Researcher: The target is a Receptor L-domain domain-containing protein from Emiliania huxleyi, possibly one domain of it: MQVRGNTNLASLAMPNLSDLYGYIDVHNNAKLASLTMNNLFLVDGGIISVLDNPNLASLTMPSLGGGSWWNIIVDPKPATCNVGLYTC

The starting nanobody, numbered sequentially like the target, is: EVQLVESGGGLVQPGGSLRLSCAASGRTFSTYAVGWFRQAPGKGRELVASIDASGSTTYYPDSVEGRFTISRDNAKRMVYLQMNSLRAEDTAVYYCAAFTEGDRKVSDVYWGQGTQVTVSS

A model of the two together, with the target as the first chain:
């Protein structure tokens, strides 16, 4: 799944996503301020890429806890940035 | 810690092919997942392919699926991106990046310096 180049998107929430077996790519969203995946628990063999969202203030995945391996990359890191129990 | 150097970029015509290489240094290359990203002028870094540490799991966005193939040779500390059926919109600087595999936190990421791919008649 890609979310890219959206000049009007201010927030993105995926409240029904609990398991990821692929990728999420959120890049180049000029006005995106908030990205939440509150129920995402399992990332198994997947990647979450959050790159070059210049106004992103908050990224949260508070329920993350499962999977055999996964990669989450964030640059720049927003001031509020939590993955599972860790700040970014 | 790993250092990455890309090579293989250049000028090709639409419909052409290129193979990019990413050479890694460091003792732990085989424990890193790797991705290829591209950045066109004025755009952000877009994921175009990823491969896990063992080489068994790959992902591609729809924009490149069927045209691009990522592979790795852990013995030689190399990752490759084969790009076929190239289009003008594939023009970008291409970066390889290595990620620490997750421990329920954000990965440390090590970026290469990039190689230019230009698709133009």
């Amino acid at each position: 799944m890609q979310v890219r180049g959206n000049t009007n998107l201010a927030s993105l929430a995926m409240p029904n996503l609990s398991d990821l077996y692929g990728y999420i790519d959120v890049h180049n969203n000029a006005k995106l301020a908030s990205l939440t995946m509150n129920n995402l628990f399992l990332v198994d063999g997947g990647i979450i890429s959050v790159l070059d969202n210049p106004n992103l203030a908050s990224l949260t995945m508070p329920s993350l806890g499962g999977g055999s391996w996964w990669n989450i990359i964030v640059d720049p890191k927003p001031a509020t940035c939590n993955v599972g129990l860790y700040t970014c | 810690e790993v250092q990455l150097v890309e090579s293989g970029g250049g000028l090709v015509q639409p419909g052409g092919s290129l193979r990019l290489s990413c050479a890694a240094s460091g003792r732990t290359f085989s424990t890193y997942a790797v991705g290829w990203f591209r950045q066109a002028p004025g755009k952000g870094r877009e994921l175009v392919a990823s491969i896990d540490a063992s080489g068994s799991t790959t992902y591609y966005p729809d924009s490149v699926e069927g045209r691009f193939t990522i592979s790795r040779d852990n013995a030689k500390r190399m990752v490759y991106l084969q790009m076929n059926s190239l289009r003008a919109e594939d023009t970008a600087v291409y970066y390889c990046a290595a990620f620490t595999e997750g421990d329920r936190k954000v990965s440390d990421v090590y970026w290469g310096q990039g190689t230019q791919v230009t698709v133009s008649s």

Modeller: Every structure and outcome here is predicted, and none is measured.

Researcher: Categorise the binder mutations Ser50 to Thr and Lys105 to Tyr: affinity-enhancing, affinity-reducing or neutral?

Modeller: Predicted affinity-enhancing, so both enter the running best. In CDR2, Ser50 only grazes target Ile47, while Thr, with its extra methyl, packs against it. In CDR3, Tyr105 keeps lysine's contact with target Tyr86, now aromatic against aromatic. Binder Arg104 also reaches that tyrosine, though Val106 loses target Val83. Either mutation could be responsible.

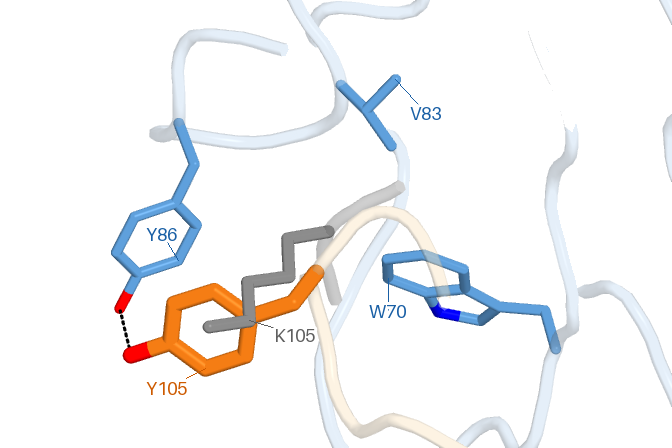
Lys105 to Tyr near target Trp70, Val83 and Tyr86, with the old side chain gray, the new orange and the target blue. Dashes in these pictures mark polar contacts in a single prediction; the text counts only contacts that most of the models share.

Researcher: Are Asp52 to Ser, Phe99 to Asn, Tyr105 to Val and Ser107 to Thr harmful or helpful?

Modeller: Very harmful, the prediction says, with no reliable placement on the target. Phe99, in CDR3, normally rests on target Ile47, Asn71 and Ile73. Small, polar Asn may suit those isoleucines poorly, but four mutations share the blame.

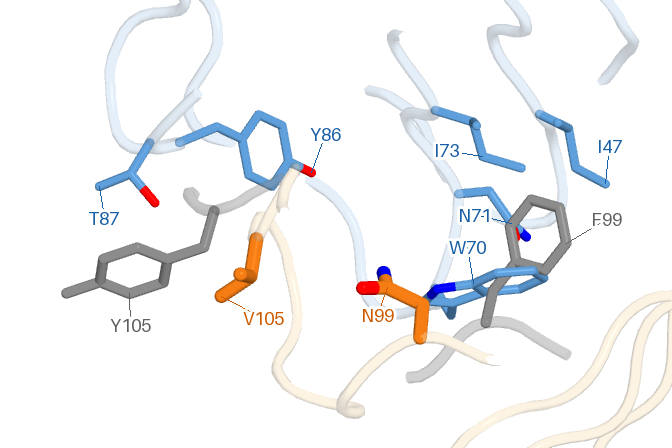
Tyr105 to Val and Phe99 to Asn, with target Ile47, Ile73 and Tyr86.

Researcher: Would Gly102 to Glu and Val106 to Ile leave binding unaffected?

Modeller: No, predicted binding drops sharply, and the pose becomes uncertain. CDR3's Gly102 skims target Ser68 through Asn71, and Val106 fits against target Ile72 and Cys88. Both replacements add bulk, perhaps more than fits.

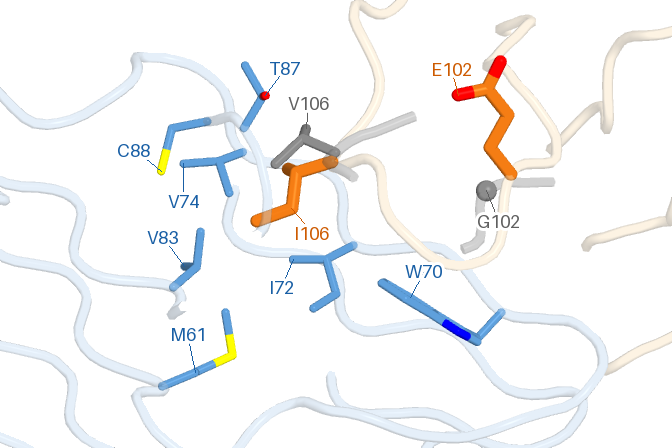
Val106 to Ile and Gly102 to Glu, with target Trp70, Ile72 and Cys88.

Researcher: Your verdict on Thr50 to Ser and Thr57 to Gln: help, hindrance or neither?

Modeller: A major predicted hindrance, leaving no dependable pose. Ser gives up the methyl gained beside target Ile47, while CDR2's Thr57 only brushes target Gly45. That hardly explains so large a fall.

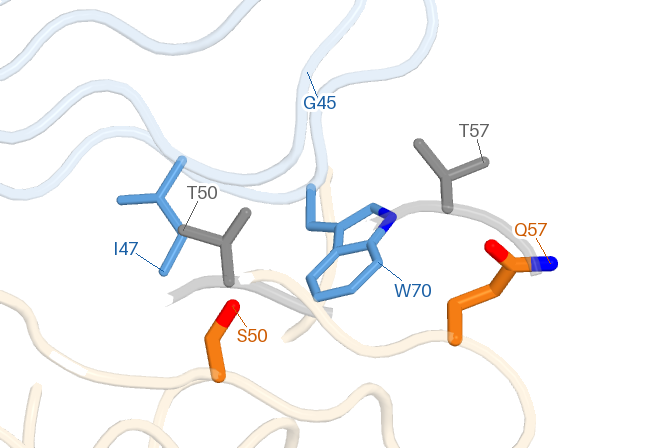
Thr50 to Ser and Thr57 to Gln, with target Gly45 and Ile47.

Researcher: How would you categorise Thr50 to Ser, Phe99 to Trp, Tyr105 to Lys and Ser107 to Thr?

Modeller: Strongly affinity-reducing in the model, with no convincing pose. This undoes the first round and puts a larger ring where Phe99 meets the target's isoleucines. The effects cannot be separated.

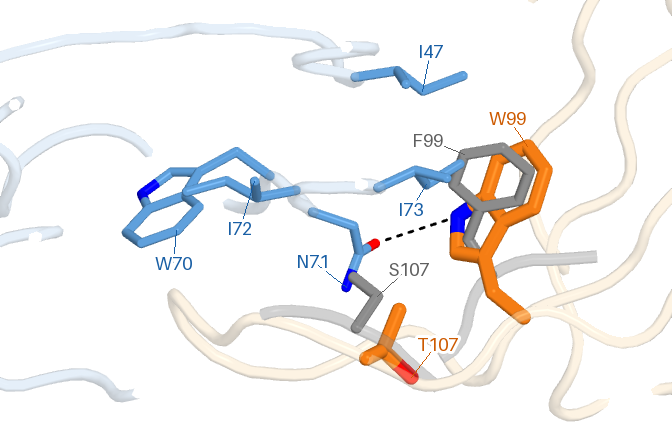
Phe99 to Trp and Ser107 to Thr, with target Ile47, Ile72 and Ile73.

Researcher: Are Arg104 to Ile and Ser107 to Thr harmful or helpful?

Modeller: Harmful, by prediction. Long Arg104 lies against target Trp70 and Tyr86, whereas Ile merely grazes target Val83. Ser107 makes a backbone-to-backbone hydrogen bond with target Ile72, which Thr loses. Branching near the backbone may disturb that pairing.

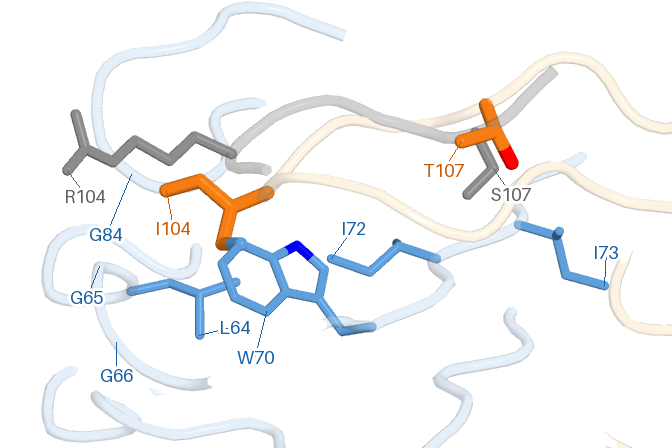
Arg104 to Ile and Ser107 to Thr, with target Trp70 and Ile72.

Researcher: Would Tyr59 to Arg and Tyr105 to Val leave binding unchanged?

Modeller: No, modelled binding falls steeply, without a settled pose. CDR2's Tyr59 covers target Tyr21, Gly22, Gly45 and Gly46 and hydrogen-bonds to the backbone of target Asp44. That glycine-rich surface may prefer a hydrophobic partner, though the ring at binder position 105 also goes.

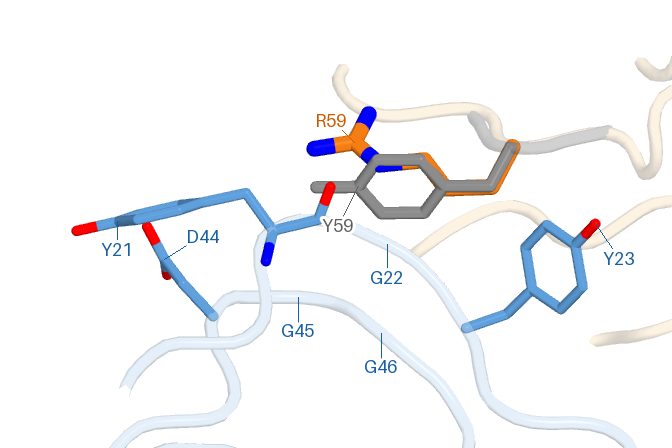
Tyr59 to Arg, overlaid on the earlier pose, with target Tyr21, Gly22 and Asp44.

Researcher: What is your verdict on Ala33 to Tyr, Tyr59 to Asp, Arg104 to His and Tyr105 to Gly?

Modeller: A severe predicted hindrance, with no trustworthy pose. CDR1's Ala33 has little contact to lose, but Asp59 would bring charge to the target's glycines, and both side chains touching target Tyr86 shrink.

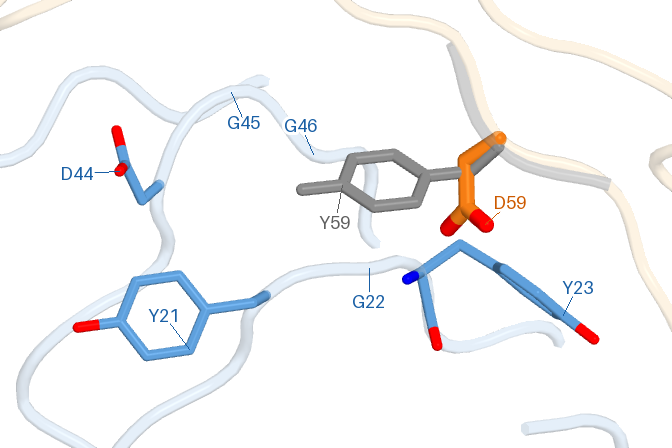
Tyr59 to Asp, overlaid on the earlier pose, with target Gly22, Gly45 and Gly46.

Researcher: Categorise Glu101 to Tyr and Gly102 to Thr.

Modeller: Heavily affinity-reducing, as computed, and the placement is unreliable. Both original CDR3 residues only skim the target around Asn71, so lost contacts explain little. The loop may need glycine's flexibility.

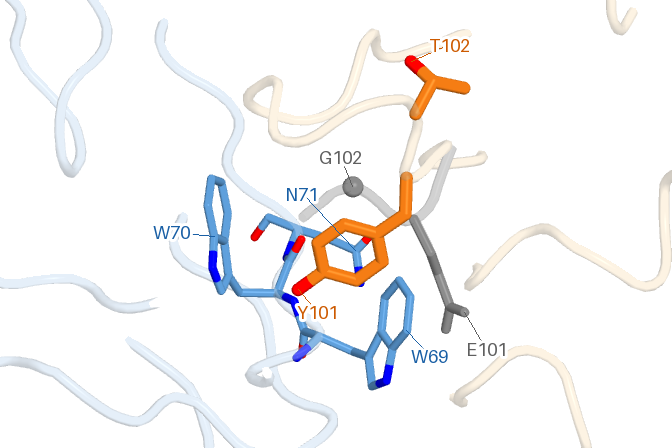
Glu101 to Tyr and Gly102 to Thr, overlaid on the earlier pose, with target Trp69, Trp70 and Asn71.

Researcher: Are Gly102 to Gln and Tyr105 to Leu harmful or helpful?

Modeller: Predicted harmful. Gln102 grazes only target Trp70, where glycine skims a longer stretch. Leu105 still meets target Tyr86, but binder Arg104 no longer does, and Val106 regaining target Val83 apparently fails to compensate.

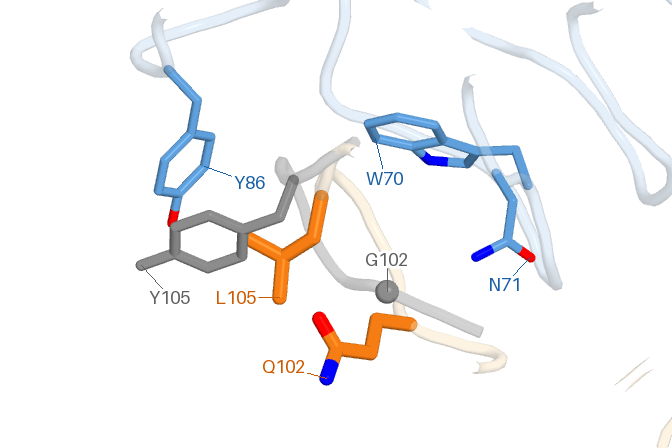
Tyr105 to Leu and Gly102 to Gln, with target Trp70 and Tyr86.

Researcher: Is binding indifferent to Tyr59 to Phe and Ser107 to Tyr?

Modeller: No, it is expected to drop greatly. Phe59 keeps the target's glycines but loses target Tyr21 and, lacking a hydroxyl, the bond to target Asp44. Tyr107 makes no lasting contact, so the backbone pairing with target Ile72 disappears too.

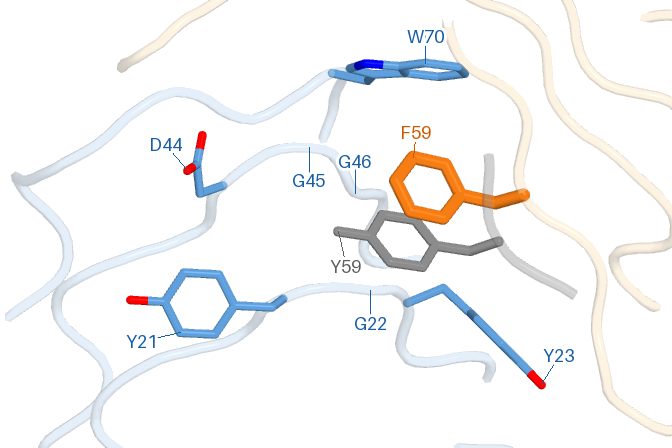
Tyr59 to Phe, with target Tyr21, Asp44 and Gly45.

Researcher: Do Ala33 to Gln, Phe99 to Ser, Glu101 to Thr and Tyr105 to Val help or hinder?

Modeller: They hinder badly in the prediction, and the binder shifts. Gln33 and Ser99 meet target Trp70, with position 99 abandoning the isoleucines. Val105 moves to target Ile72, Val83 and Cys88. The framework suffers too: Arg45 loses its salt bridge to target Asp75, and Leu47 leaves target Tyr23. New contacts need not mean a better fit.

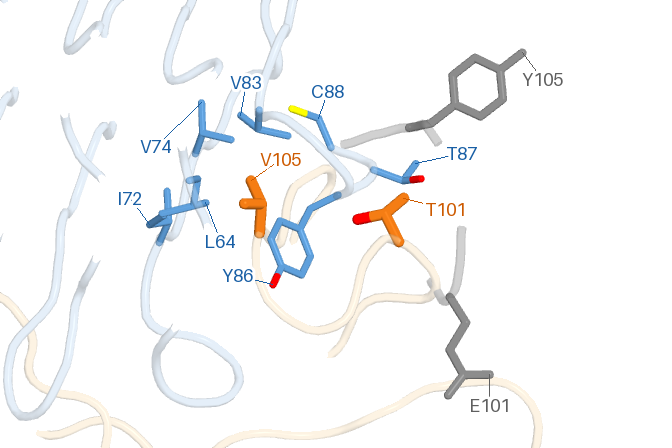
Tyr105 to Val and Glu101 to Thr, with the old binder overlaid on the new pose, near target Ile72, Val83 and Cys88.

Researcher: Categorise Tyr59 to Phe, Gly102 to Val, Val106 to Ile and Ser107 to Val.

Modeller: Predicted to be strongly affinity-reducing, with no credible pose. Three branched replacements may strain CDR3 where it pairs with target Ile72, and position 59 again lacks its hydroxyl.

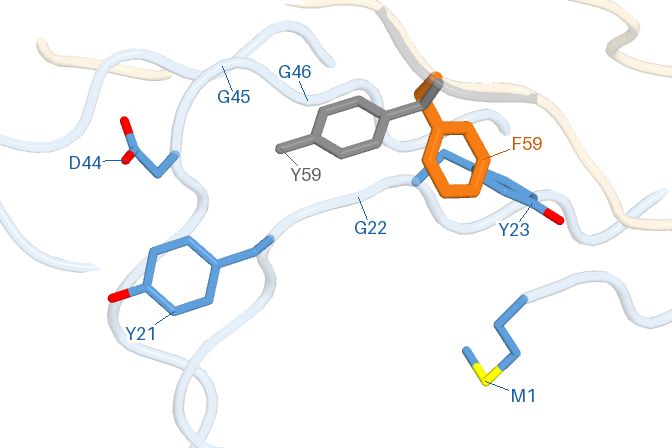
Tyr59 to Phe, overlaid on the earlier pose, with target Tyr21, Gly22 and Asp44.

Researcher: Are Phe99 to His and Gly102 to Asn harmful or helpful?

Modeller: Very harmful, as modelled, and the pose is unresolved. His keeps a ring but is more polar, plausibly a poor match for target Ile47 and Ile73. Losing the glycine could matter as much.

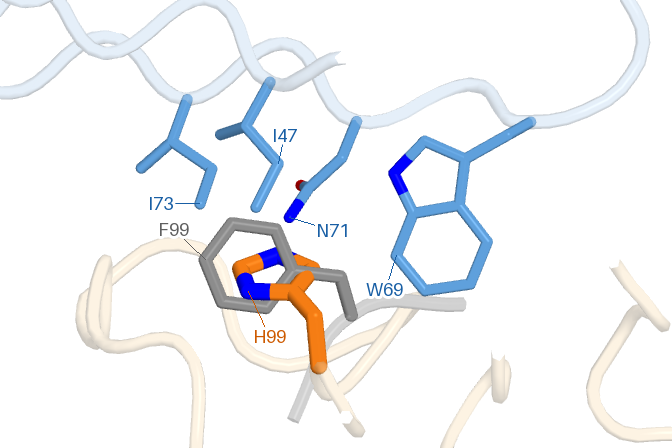
Phe99 to His, with target Ile47, Asn71 and Ile73.

Researcher: Would Phe99 to Ile and Arg104 to Phe leave binding unaffected?

Modeller: No, computed binding drops a long way. Ile99 retains target Ile73 but loses target Ile47 and Asn71, suggesting that hydrophobicity needs reach as well. Phe104 has no stable contact, giving up target Trp70 and Tyr86.

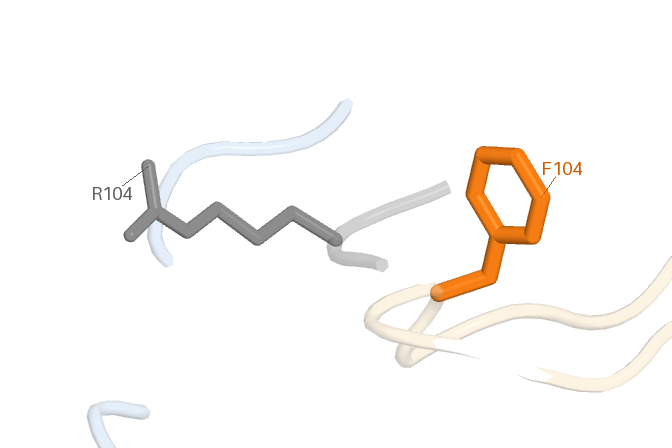
Arg104 to Phe, with the old binder overlaid on the new pose and no target residue near enough to draw.

Researcher: Your verdict on Thr31 to Ser, Ala33 to Trp, Tyr59 to Leu and Ser107 to Gln?

Modeller: A predicted help, and all four join the running best. Ala33 only brushes target Asn71, while Trp's broad ring packs against target Gly45, Trp69 and Asn71. Gln107 keeps the backbone pairing with target Ile72, adds a hydrogen bond to target Trp70's backbone, and rests against that residue and Asn71. Leu59 contacts target Gly22 and Tyr23 without the Asp44 bond, so that bond appears dispensable here. Position 31 makes no steady contact either way. Trp33 and Gln107 are plausible contributors, but neither is isolated.

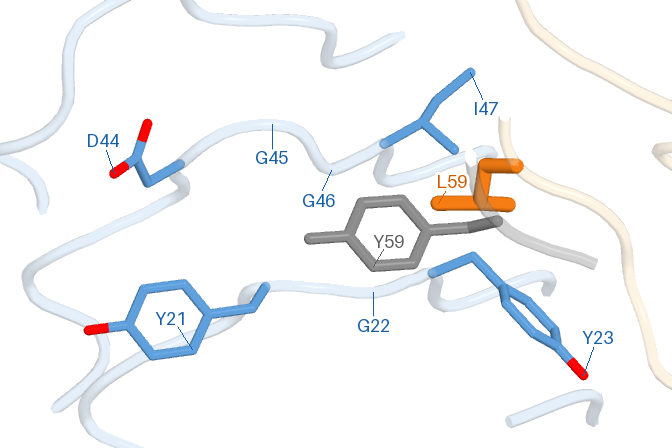
Tyr59 to Leu, with target Gly22, Tyr23 and Asp44.

Researcher: Categorise Leu59 to Ser, Asp103 to Leu, Tyr105 to Ile and Val106 to Ile.

Modeller: Strongly affinity-reducing, by prediction. Ser59 loses target Gly22 and Tyr23, and position 103 stays out of contact. Ile106 trades target Ile72 and Val83 for Val74. Ile105 keeps most of tyrosine's partners and gains a backbone hydrogen bond with target Thr87, apparently too little to compensate.

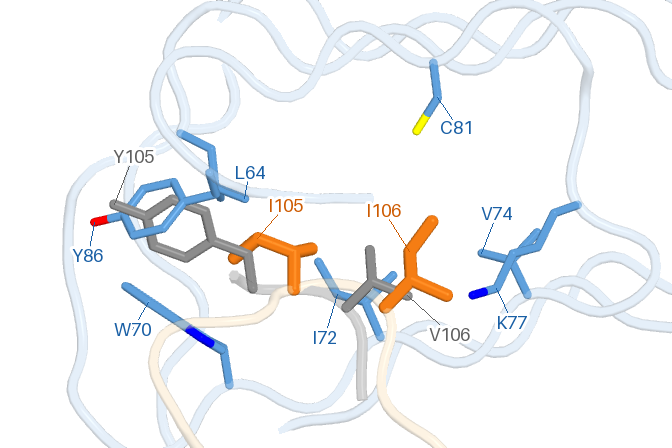
Tyr105 to Ile and Val106 to Ile, with target Trp70, Val74 and Tyr86.

Researcher: Which design is best overall?

Modeller: The one from round sixteen, predicted to be far better than the start, with a moderately confident interface: EVQLVESGGGLVQPGGSLRLSCAASGRTFSSYWVGWFRQAPGKGRELVATIDASGSTTLYPDSVEGRFTISRDNAKRMVYLQMNSLRAEDTAVYYCAAFTEGDRYVQDVYWGQGTQVTVSS

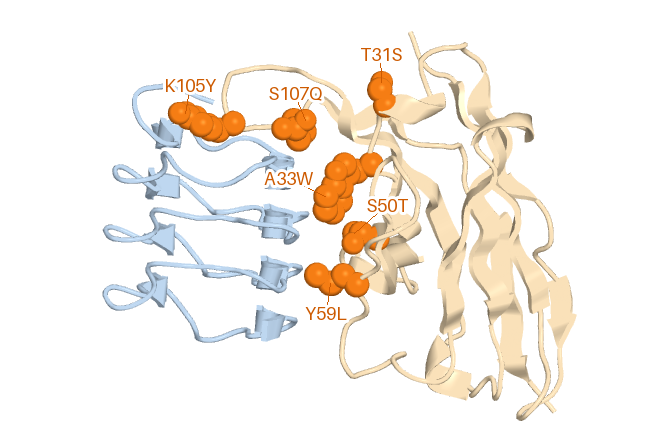
The final complex, with target pale blue, binder pale orange and side chains changed from the start as orange spheres.

Researcher: What does this target want from a binder?

Modeller: The predictions favor a hydrophobic centre: binder Phe37, Leu47, Thr50, Phe99, Val109 and Trp111 together cover target Ile47, Leu51 and Ile73. Framework charges, never varied here, complement it, with Arg45 pairing with target Asp52 and Asp75, and Glu46 with target Arg4.

They also favor a large aromatic at binder position 33 beside target Trp69, a hydrophobic residue at 59 near target Gly22, and Arg104 and Tyr105 against target Tyr86. Compact Val106 and unbranched, polar Gln107 suit the stretch around target Ile72.

They disfavor replacing Phe99 or Gly102, enlarging Val106, putting charged or small polar residues at 59, and losing the backbone pairing at 107. Since every round combines mutations, each single-position preference remains an inference.